Side-chain substitutions in a minibinder against Microbotryum BQ5605_C007g04474

The target is the BQ5605_C007g04474 protein from Microbotryum.

Target sequence, which may be one domain of the protein: MNAYIVAFKKPEDHPTATDDHISELSKRVEHQGGEIKHVYSSRTMRGFAATMPDALKDEFEANPAIKYVEPDGPVTTQ

Starting minibinder sequence: GEEEDEAFVEEQAKLAKNPEEQKKALKKILRRLYKKLQQRFLRDAFKDMAEEAESAEEILDEVEEVLDERPHPLLQRLFDKFKKAANQ

Backbone model:
Amino acid sequence: MNAYIVAFKKPEDHPTATDDHISELSKRVEHQGGEIKHVYSSRTMRGFAATMPDALKDEFEANPAIKYVEPDGPVTTQ
Amino acid sequence: GEEEDEAFVEEQAKLAKNPEEQKKALKKILRRLYKKLQQRFLRDAFKDMAEEAESAEEILDEVEEVLDERPHPLLQRLFDKFKKAANQ
Repeated sequence: MNAYIVAFKKPEDHPTATDDHISELSKRVEHQGGEIKHVYSSRTMRGFAATMPDALKDEFEANPAIKYVEPDGPVTTQ
Repeated sequence: GEEEDEAFVEEQAKLAKNPEEQKKALKKILRRLYKKLQQRFLRDAFKDMAEEAESAEEILDEVEEVLDERPHPLLQRLFDKFKKAANQ
């Protein structure tokens, strides 16, 4: 289990990138033993932060509704 | 540095006397800060808020949600300073 941020596309860019789809995939993370840290569903922040198996992270990276997956770490400014 | 960022935020907060000016001030703050953020998700969010947010309240609510979940001392101080100045 590693911590990731899963960023979704906007619905206008990809019709299946809906708030319901974000919620659905976050529940799949939990069903595979991951922990949801937070779900973002505002207009400018769409996705979730969670721990998950790397195999699931790889599946999400291939999902066309997902913009990218990045490691979740502390916010840094420098 | 941090001192310059704090001075900028304080100056912008003093100039913003109504909700529309507060929105514009927050957008200037976001445009100054987003390039400093290393995490792509937050950097994209700040950039998008600076371009698309419809109110100061929307910006502050989204920033608060992030900082509650992943605290960042500098960002917390900057947005607290803005909120304090706006409340007088």

The structures and binding effects described here are computed estimates that only experiment could confirm.

The first design carries Q38N, and it is predicted to bind the target better. In a binder loop, Gln38 hydrogen bonds to target Thr76, including a backbone-to-backbone link. Asn38 keeps this pairing, adds a bond to the Thr76 backbone and rests against target Val75. The shorter amide probably suits the close spacing of the two chains. This design becomes the parent sequence, on which further substitutions are made.

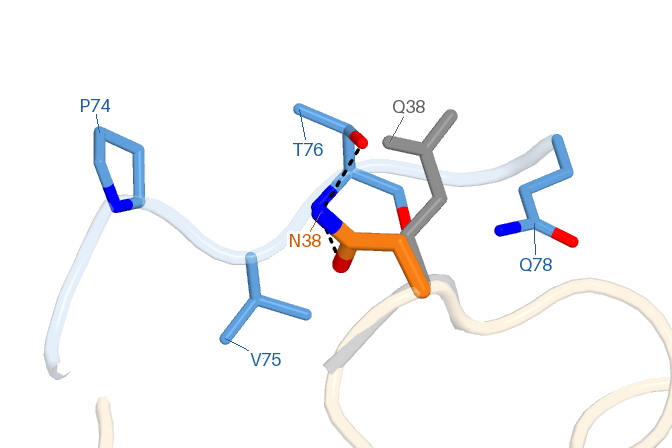
Q38N beside target Pro74, Val75, Thr76 and Gln78, with the old side chain gray, the new one orange and target residues blue. Only one of the repeated predictions is pictured each time, with dashes for its possible hydrogen bonds; only those that persist from model to model count as bonds in the text.

Where D68K is made, the binder's predicted affinity climbs. Neither aspartate nor lysine at this position in binder helix 4 holds a lasting contact with the target, so direct contacts do not explain the gain. Elsewhere, binder Glu62 acquires hydrogen bonds to target Ser42 and Thr44, which may reflect an indirect effect. D68K joins the parent sequence.

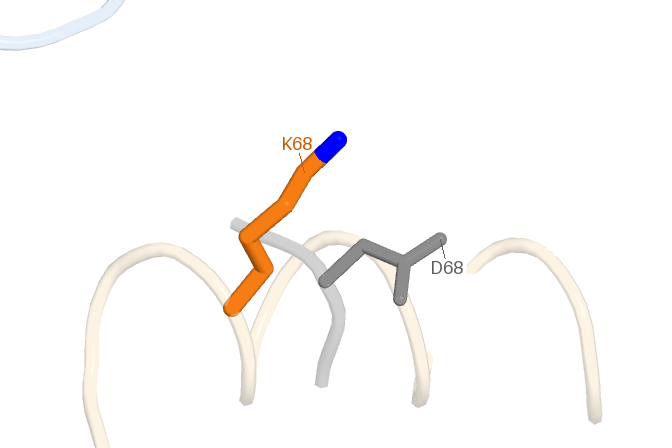
D68K, with no target residue near enough to be drawn.

For this binder, D44L is predicted to hinder binding. Asp44, in binder helix 3, forms a salt bridge with target Lys67 and a hydrogen bond with target Tyr68. A leucine side chain can make neither; it lies against target Tyr68 and Glu70, and the binder shifts position. Nonpolar contact seems a poor exchange at this polar site, and Asp44 stays.

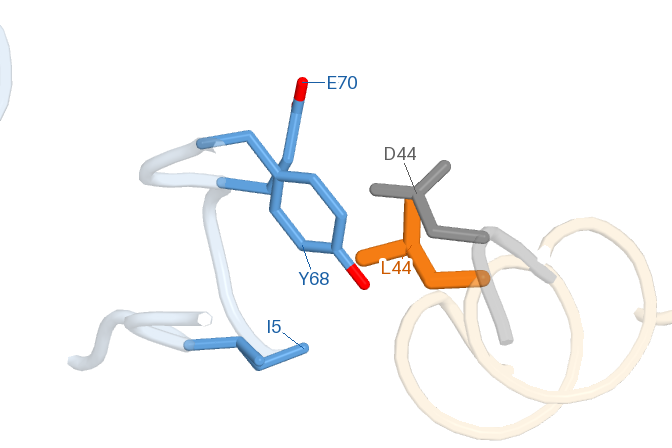
D44L near target Ile5, Tyr68 and Glu70, with the old binder superimposed on the new pose.

The Q39Y/E69H/R70K variant is expected to bind the target far worse. Binder loop residue 39 gives up its hydrogen bond to the backbone of target Gly73 and sets a bulky ring against target Ile5, Glu70 and Asp72, hydrogen bonding to the aspartate. Binder His69 keeps the glutamate's contacts, while binder Lys70 retains the salt bridge to Asp72 but loses the hydrogen bond to target Tyr40. The loss cannot be assigned to one substitution, and the set is dropped.

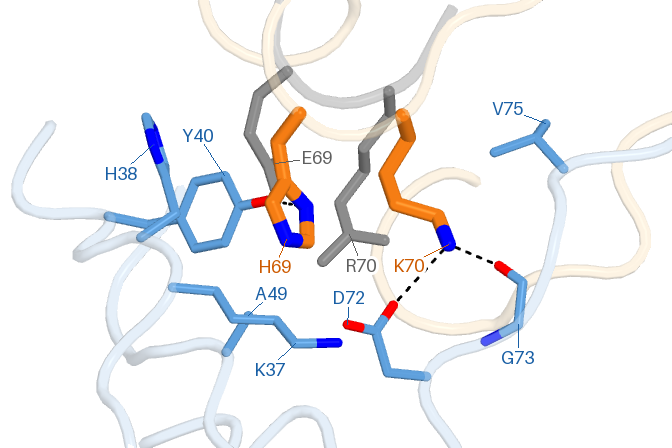
R70K and E69H among target Lys37, His38, Tyr40, Ala49, Asp72, Gly73 and Val75.

Where K36E/N38S/E54D is made, modelled affinity slips. Binder Glu36 keeps the backbone pairing with target Gln78 but no longer leans on target Thr77. Binder Ser38 still hydrogen bonds to target Thr76, yet lacks the asparagine's packing against target Val75 and Thr76 and its bond to the target Pro74 backbone. Binder residue 54 only grazes target Arg43 in either form. Thinner contact along the target's C-terminal segment is a plausible cause, and the parent sequence stands.

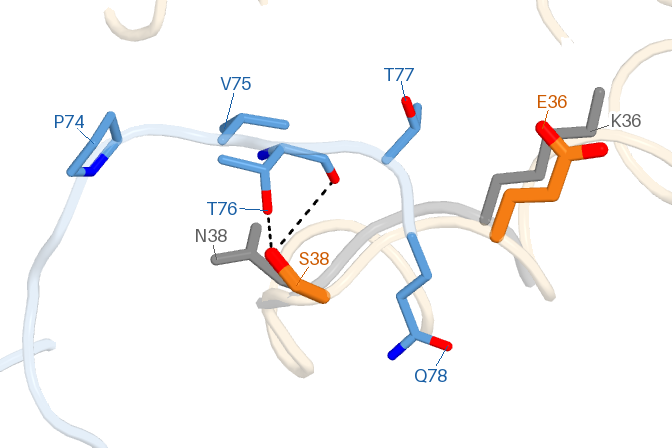
N38S and K36E alongside target Pro74, Val75, Thr76, Thr77 and Gln78.

For this binder, R40Y is computed to be binding-neutral. Position 40, in binder helix 3, hydrogen bonds to target Tyr68 and Glu70 through its backbone, and either side chain can lie against Tyr68. Reliance on the backbone would explain why such different residues serve equally. The parent sequence keeps arginine.

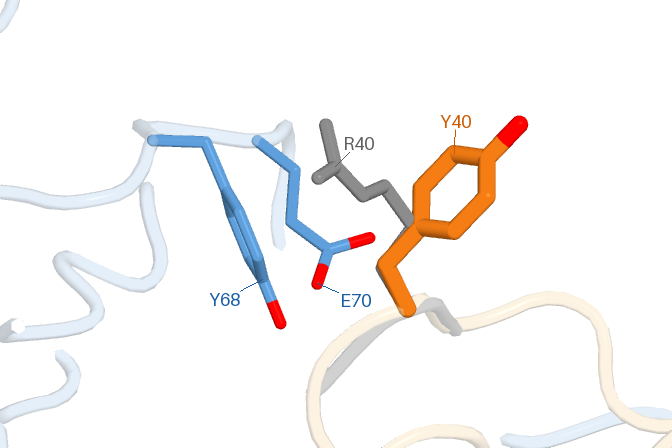
R40Y next to target Tyr68 and Glu70.

With Q39G/E54N/E62D, the prediction is that the variant binds the target worse. Glycine removes the binder side chain that reached the backbone of target Gly73, and binder Asn54 loses an already faint contact with target Arg43. In binder helix 4, Glu62 hydrogen bonds to target Ser42 and Thr44 and touches target Met45, whereas Asp62 trades these for a salt bridge with Arg43. The changes at 39 and 62 could each contribute, and none of the three is kept.

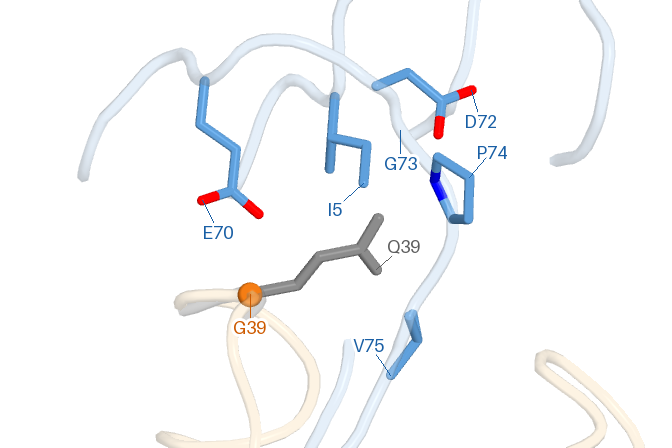
Q39G with target Ile5, Glu70, Asp72, Gly73, Pro74 and Val75.

Where R40K/E52P/E58R is made, the binder's expected affinity falls. Binder Lys40 reproduces the arginine's contacts. Proline at position 52 removes a salt bridge to target Lys10 and a backbone hydrogen bond to target Arg43, and may disturb binder helix 3. In helix 4, E58R replaces a salt bridge to Arg43 with a neighbouring positive charge. A poorer match to these basic target residues is a reasonable inference, although the effects are not separated. The design is set aside.

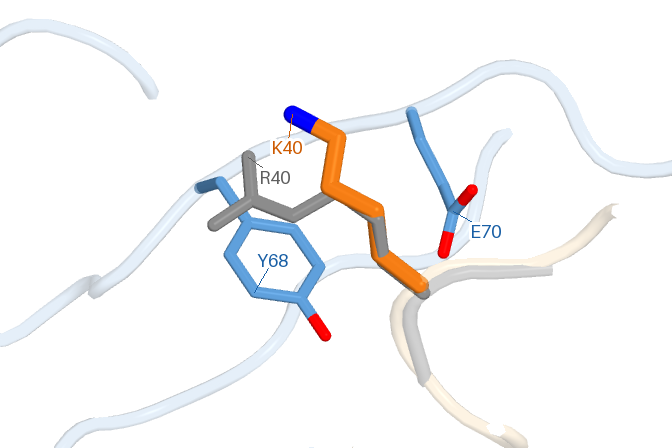
R40K beside target Tyr68 and Glu70.

For this binder, E65T hinders predicted binding. Glu65, in binder helix 4, has no persistent target partner in the parent sequence, and threonine merely brushes target Ser42, so the local contacts explain little. A beta-branched residue is generally less favorable in a helix, which might underlie the rearranged packing elsewhere in the interface. Glutamate is retained.

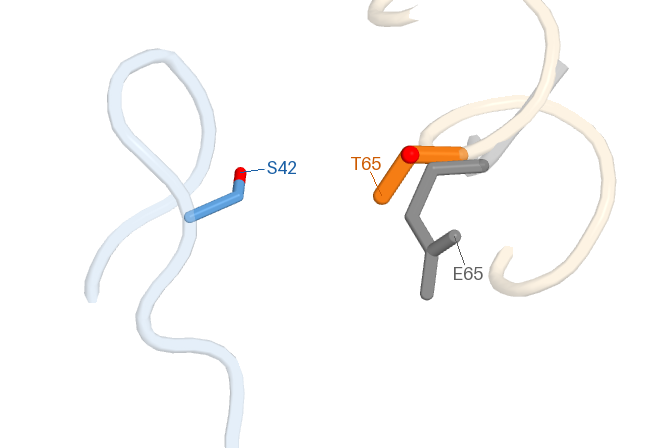
E65T near target Ser42, with the old binder overlaid on the new pose.

The D48T/A53S/E69Q variant is predicted to bind the target less well. Binder Asp48, in helix 3, pairs with target Lys10 and rests on target Thr44, while threonine scarcely reaches either. Binder Ser53 adds a hydrogen bond to target Arg43, and binder Gln69 contacts target His38 and Tyr40 without the former hydrogen bond to the tyrosine. The missing salt bridge may matter, but it is not tested alone. The parent sequence is unchanged.

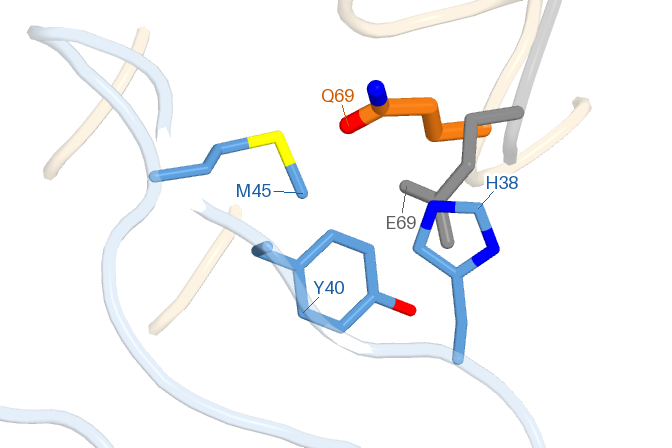
E69Q with target His38, Tyr40 and Met45, the old binder being superimposed on the new pose.

Where K14A/R31K/Q39S is made, computed affinity slips. Binder positions 14 and 31, in helices 1 and 2, make no regular contact with the target before or after. Binder Ser39 hydrogen bonds to target Glu70 in place of the target Gly73 backbone. Tyrosine, glycine and serine at 39 have now all appeared in poorer designs, which suggests a preference for glutamine, though always with other substitutions present. These changes are not carried forward.

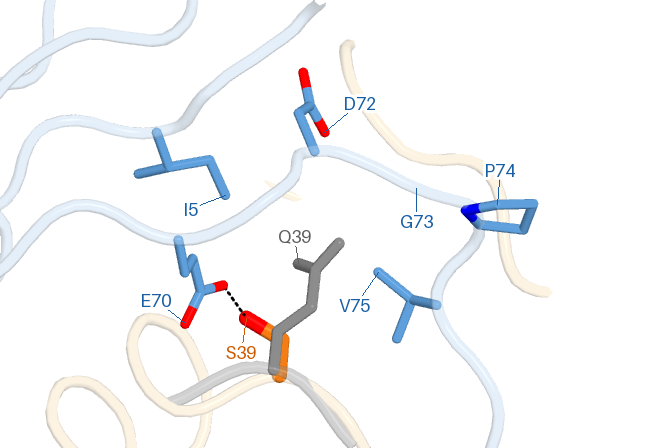
Q39S among target Ile5, Glu70, Asp72, Gly73, Pro74 and Val75.

For this binder, E69R is expected to leave binding about the same. Glu69, in binder helix 4, lies against target His38 and hydrogen bonds to target Tyr40. Arginine keeps the His38 packing and hydrogen bonds to that histidine instead. The sign of the charge appears to matter little here, and without a gain the parent sequence keeps glutamate.

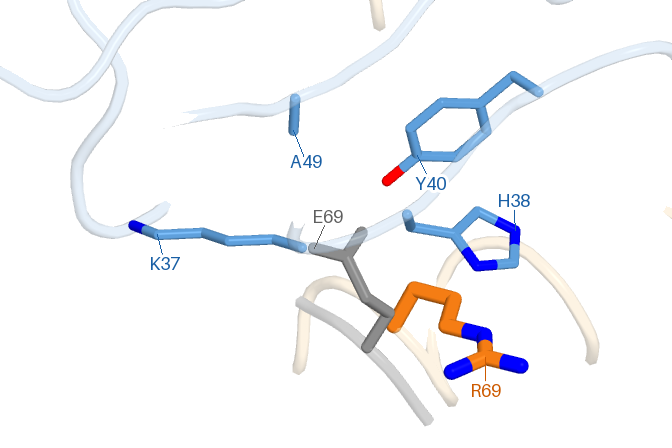
E69R facing target Lys37, His38, Tyr40 and Ala49.

With E62D/E69L/H72R, the variant is modelled as binding the target far worse. Binder Asp62 loses the hydrogen bonds to target Ser42 and Thr44. Binder Leu69 sits against target His38 and Tyr40, but its side chain cannot hydrogen bond. In the following binder loop, His72 spans target Val75, Thr76 and Thr77, whereas arginine meets only Val75. Losses at separate sites may add up, and the design is discarded.

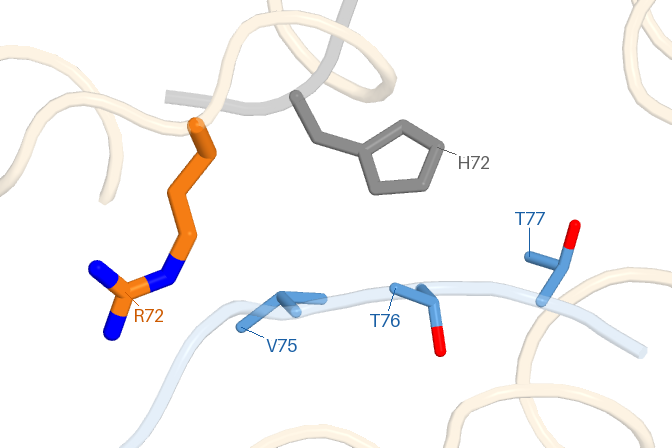
H72R beside target Val75, Thr76 and Thr77.

Where E62K is made, the binder's predicted affinity is essentially preserved. Binder Lys62 still hydrogen bonds to target Ser42, although the contacts with target Thr44 and Met45 lapse. A long polar side chain of either charge seems able to serve this target loop. The parent sequence retains glutamate.

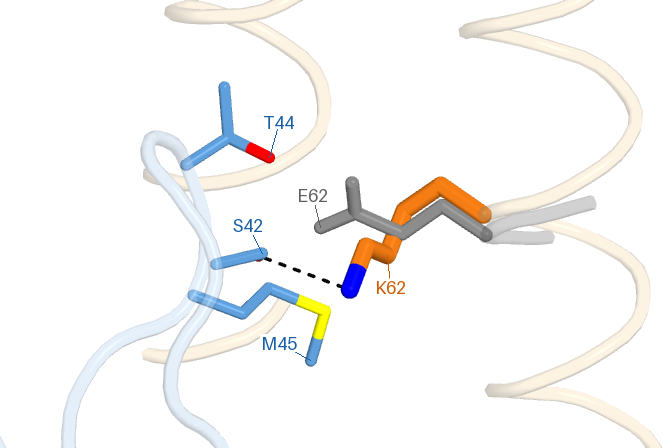
E62K near target Ser42, Thr44 and Met45.

For this binder, E52D is binding-neutral in the prediction. The shorter acid in binder helix 3 loses the salt bridge to target Lys10 and the backbone hydrogen bond to target Arg43, which it now only skims. These interactions therefore appear dispensable, and their loss alone is unlikely to explain the earlier design containing E52P. The substitution is not adopted.

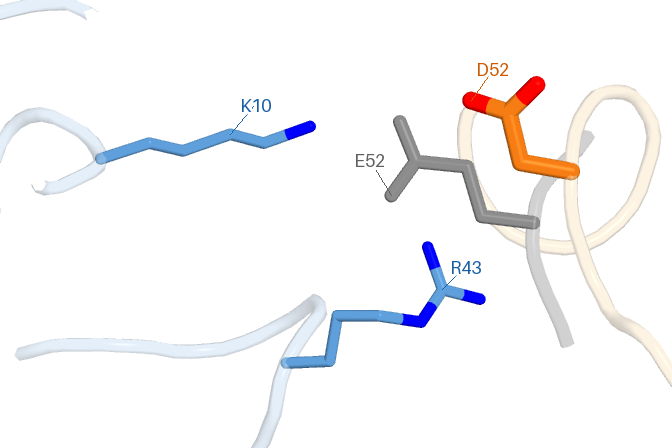
E52D with target Lys10 and Arg43.

The E69D variant is predicted to bind the target about as well as the parent sequence. Although shorter, binder Asp69 maintains both the packing against target His38 and the hydrogen bond to target Tyr40. Together with E69R, this suggests a position that accepts polar residues of varied length. Glutamate again stays.

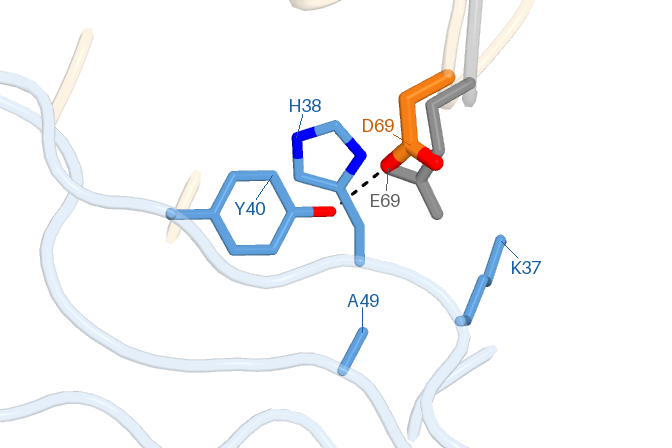
E69D facing target Lys37, His38, Tyr40 and Ala49.

Where D5Q/R70K/L74F is made, modelled affinity climbs. Binder Gln5 in helix 1 and Phe74 in helix 5 each come into glancing contact with target Thr77. Binder Lys70 settles against target Met45, giving up the arginine's salt bridge to target Asp72 and hydrogen bond to target Tyr40, but also its closeness to the like charge of target Lys37. Binder Lys36 gains packing with target Gln78, and binder Gln39 with target Ile5 and Val75 while losing its bond to target Gly73. Less repulsion and new packing may outweigh the losses, but R70K also appeared in a much poorer design, so only the set can be credited. All three substitutions enter the parent sequence.

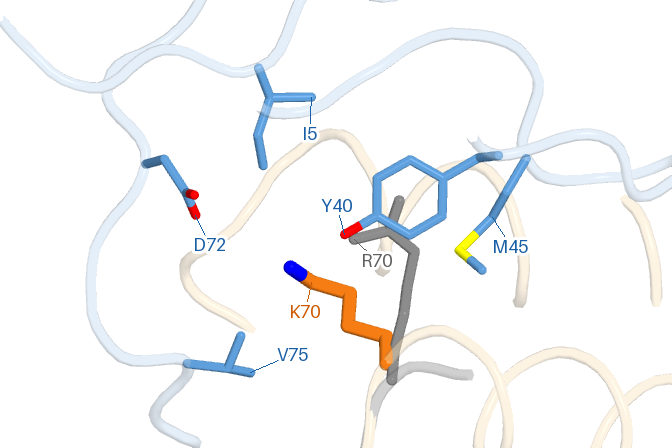
R70K among target Ile5, Tyr40, Met45, Asp72 and Val75, with the old binder overlaid on the new pose.

For this binder, E62D is predicted to hinder binding greatly. In the new parent sequence, binder Glu62 forms a salt bridge with target Arg43, and aspartate does the same. Binder Glu69 loses its packing against target His38, but the contacts hardly account for so large an effect. A shorter side chain may have to displace helix 4 to reach the target loop, an idea consistent with the tolerated lysine and with both earlier designs containing E62D. Glutamate is kept.

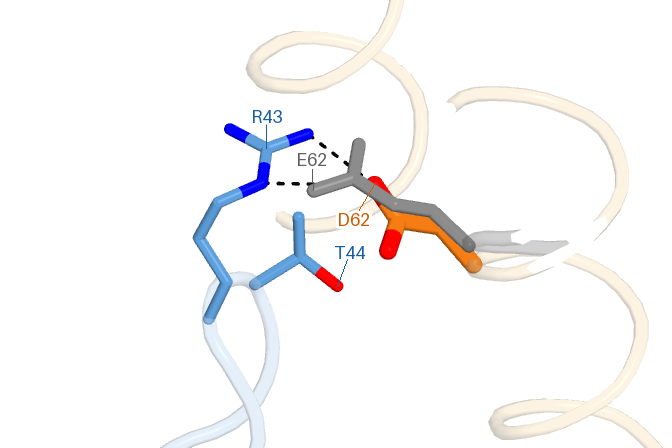
E62D beside target Arg43 and Thr44.

The best design overall is D5Q/Q38N/D68K/R70K/L74F. It is predicted to bind far better than the starting minibinder, and its interface is modelled with confidence.

Final sequence: GEEEQEAFVEEQAKLAKNPEEQKKALKKILRRLYKKLNQRFLRDAFKDMAEEAESAEEILDEVEEVLKEKPHPFLQRLFDKFKKAANQ

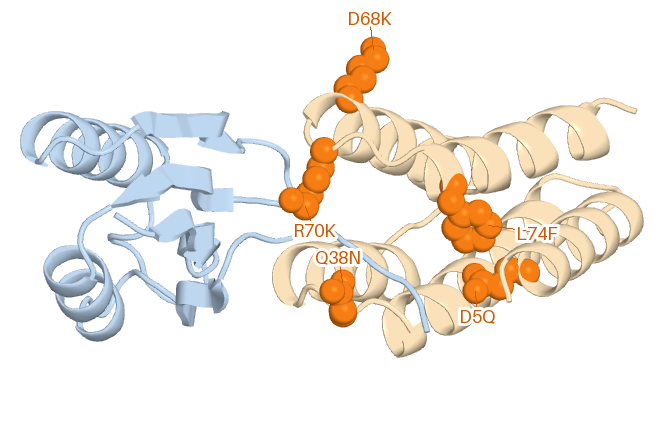
The whole final complex, with the target pale blue, the binder pale orange and the side chains that differ from the start shown as orange spheres.

The predictions favor a binder that pairs its backbone with the target's C-terminal segment and surrounds a hydrophobic contact with polar partners. Binder residues 36 to 39 run along target Pro74 to Gln78, with asparagine preferred at 38 and, on less direct evidence, glutamine at 39. Binder Phe41 lies against target Ile5, Ala7, Tyr40, Met45 and Arg46, while binder Ala45 and Val66 also cover Met45. These nonpolar residues appear central, although none was varied. Around them, the predictions favor aspartate at binder position 44 for target Lys67 and Tyr68, possibly an acid at binder position 48 for target Lys10, and a long polar side chain at binder position 62 for the target loop from Ser42 to Thr44. Binder Lys68 and the combination of Gln5, Lys70 and Phe74 are also favored, for less certain reasons.

Binder positions 40, 52 and 69 tolerate the single substitutions tried. The changes to avoid, as predicted, are aspartate at 62 above all, then leucine at 44 and threonine at 65. More tentatively, the predictions also count against proline at 52, a positive charge at 58 next to target Arg43, and substitutions at binder positions 36, 38 or 72 that reduce packing along the target's C-terminal segment.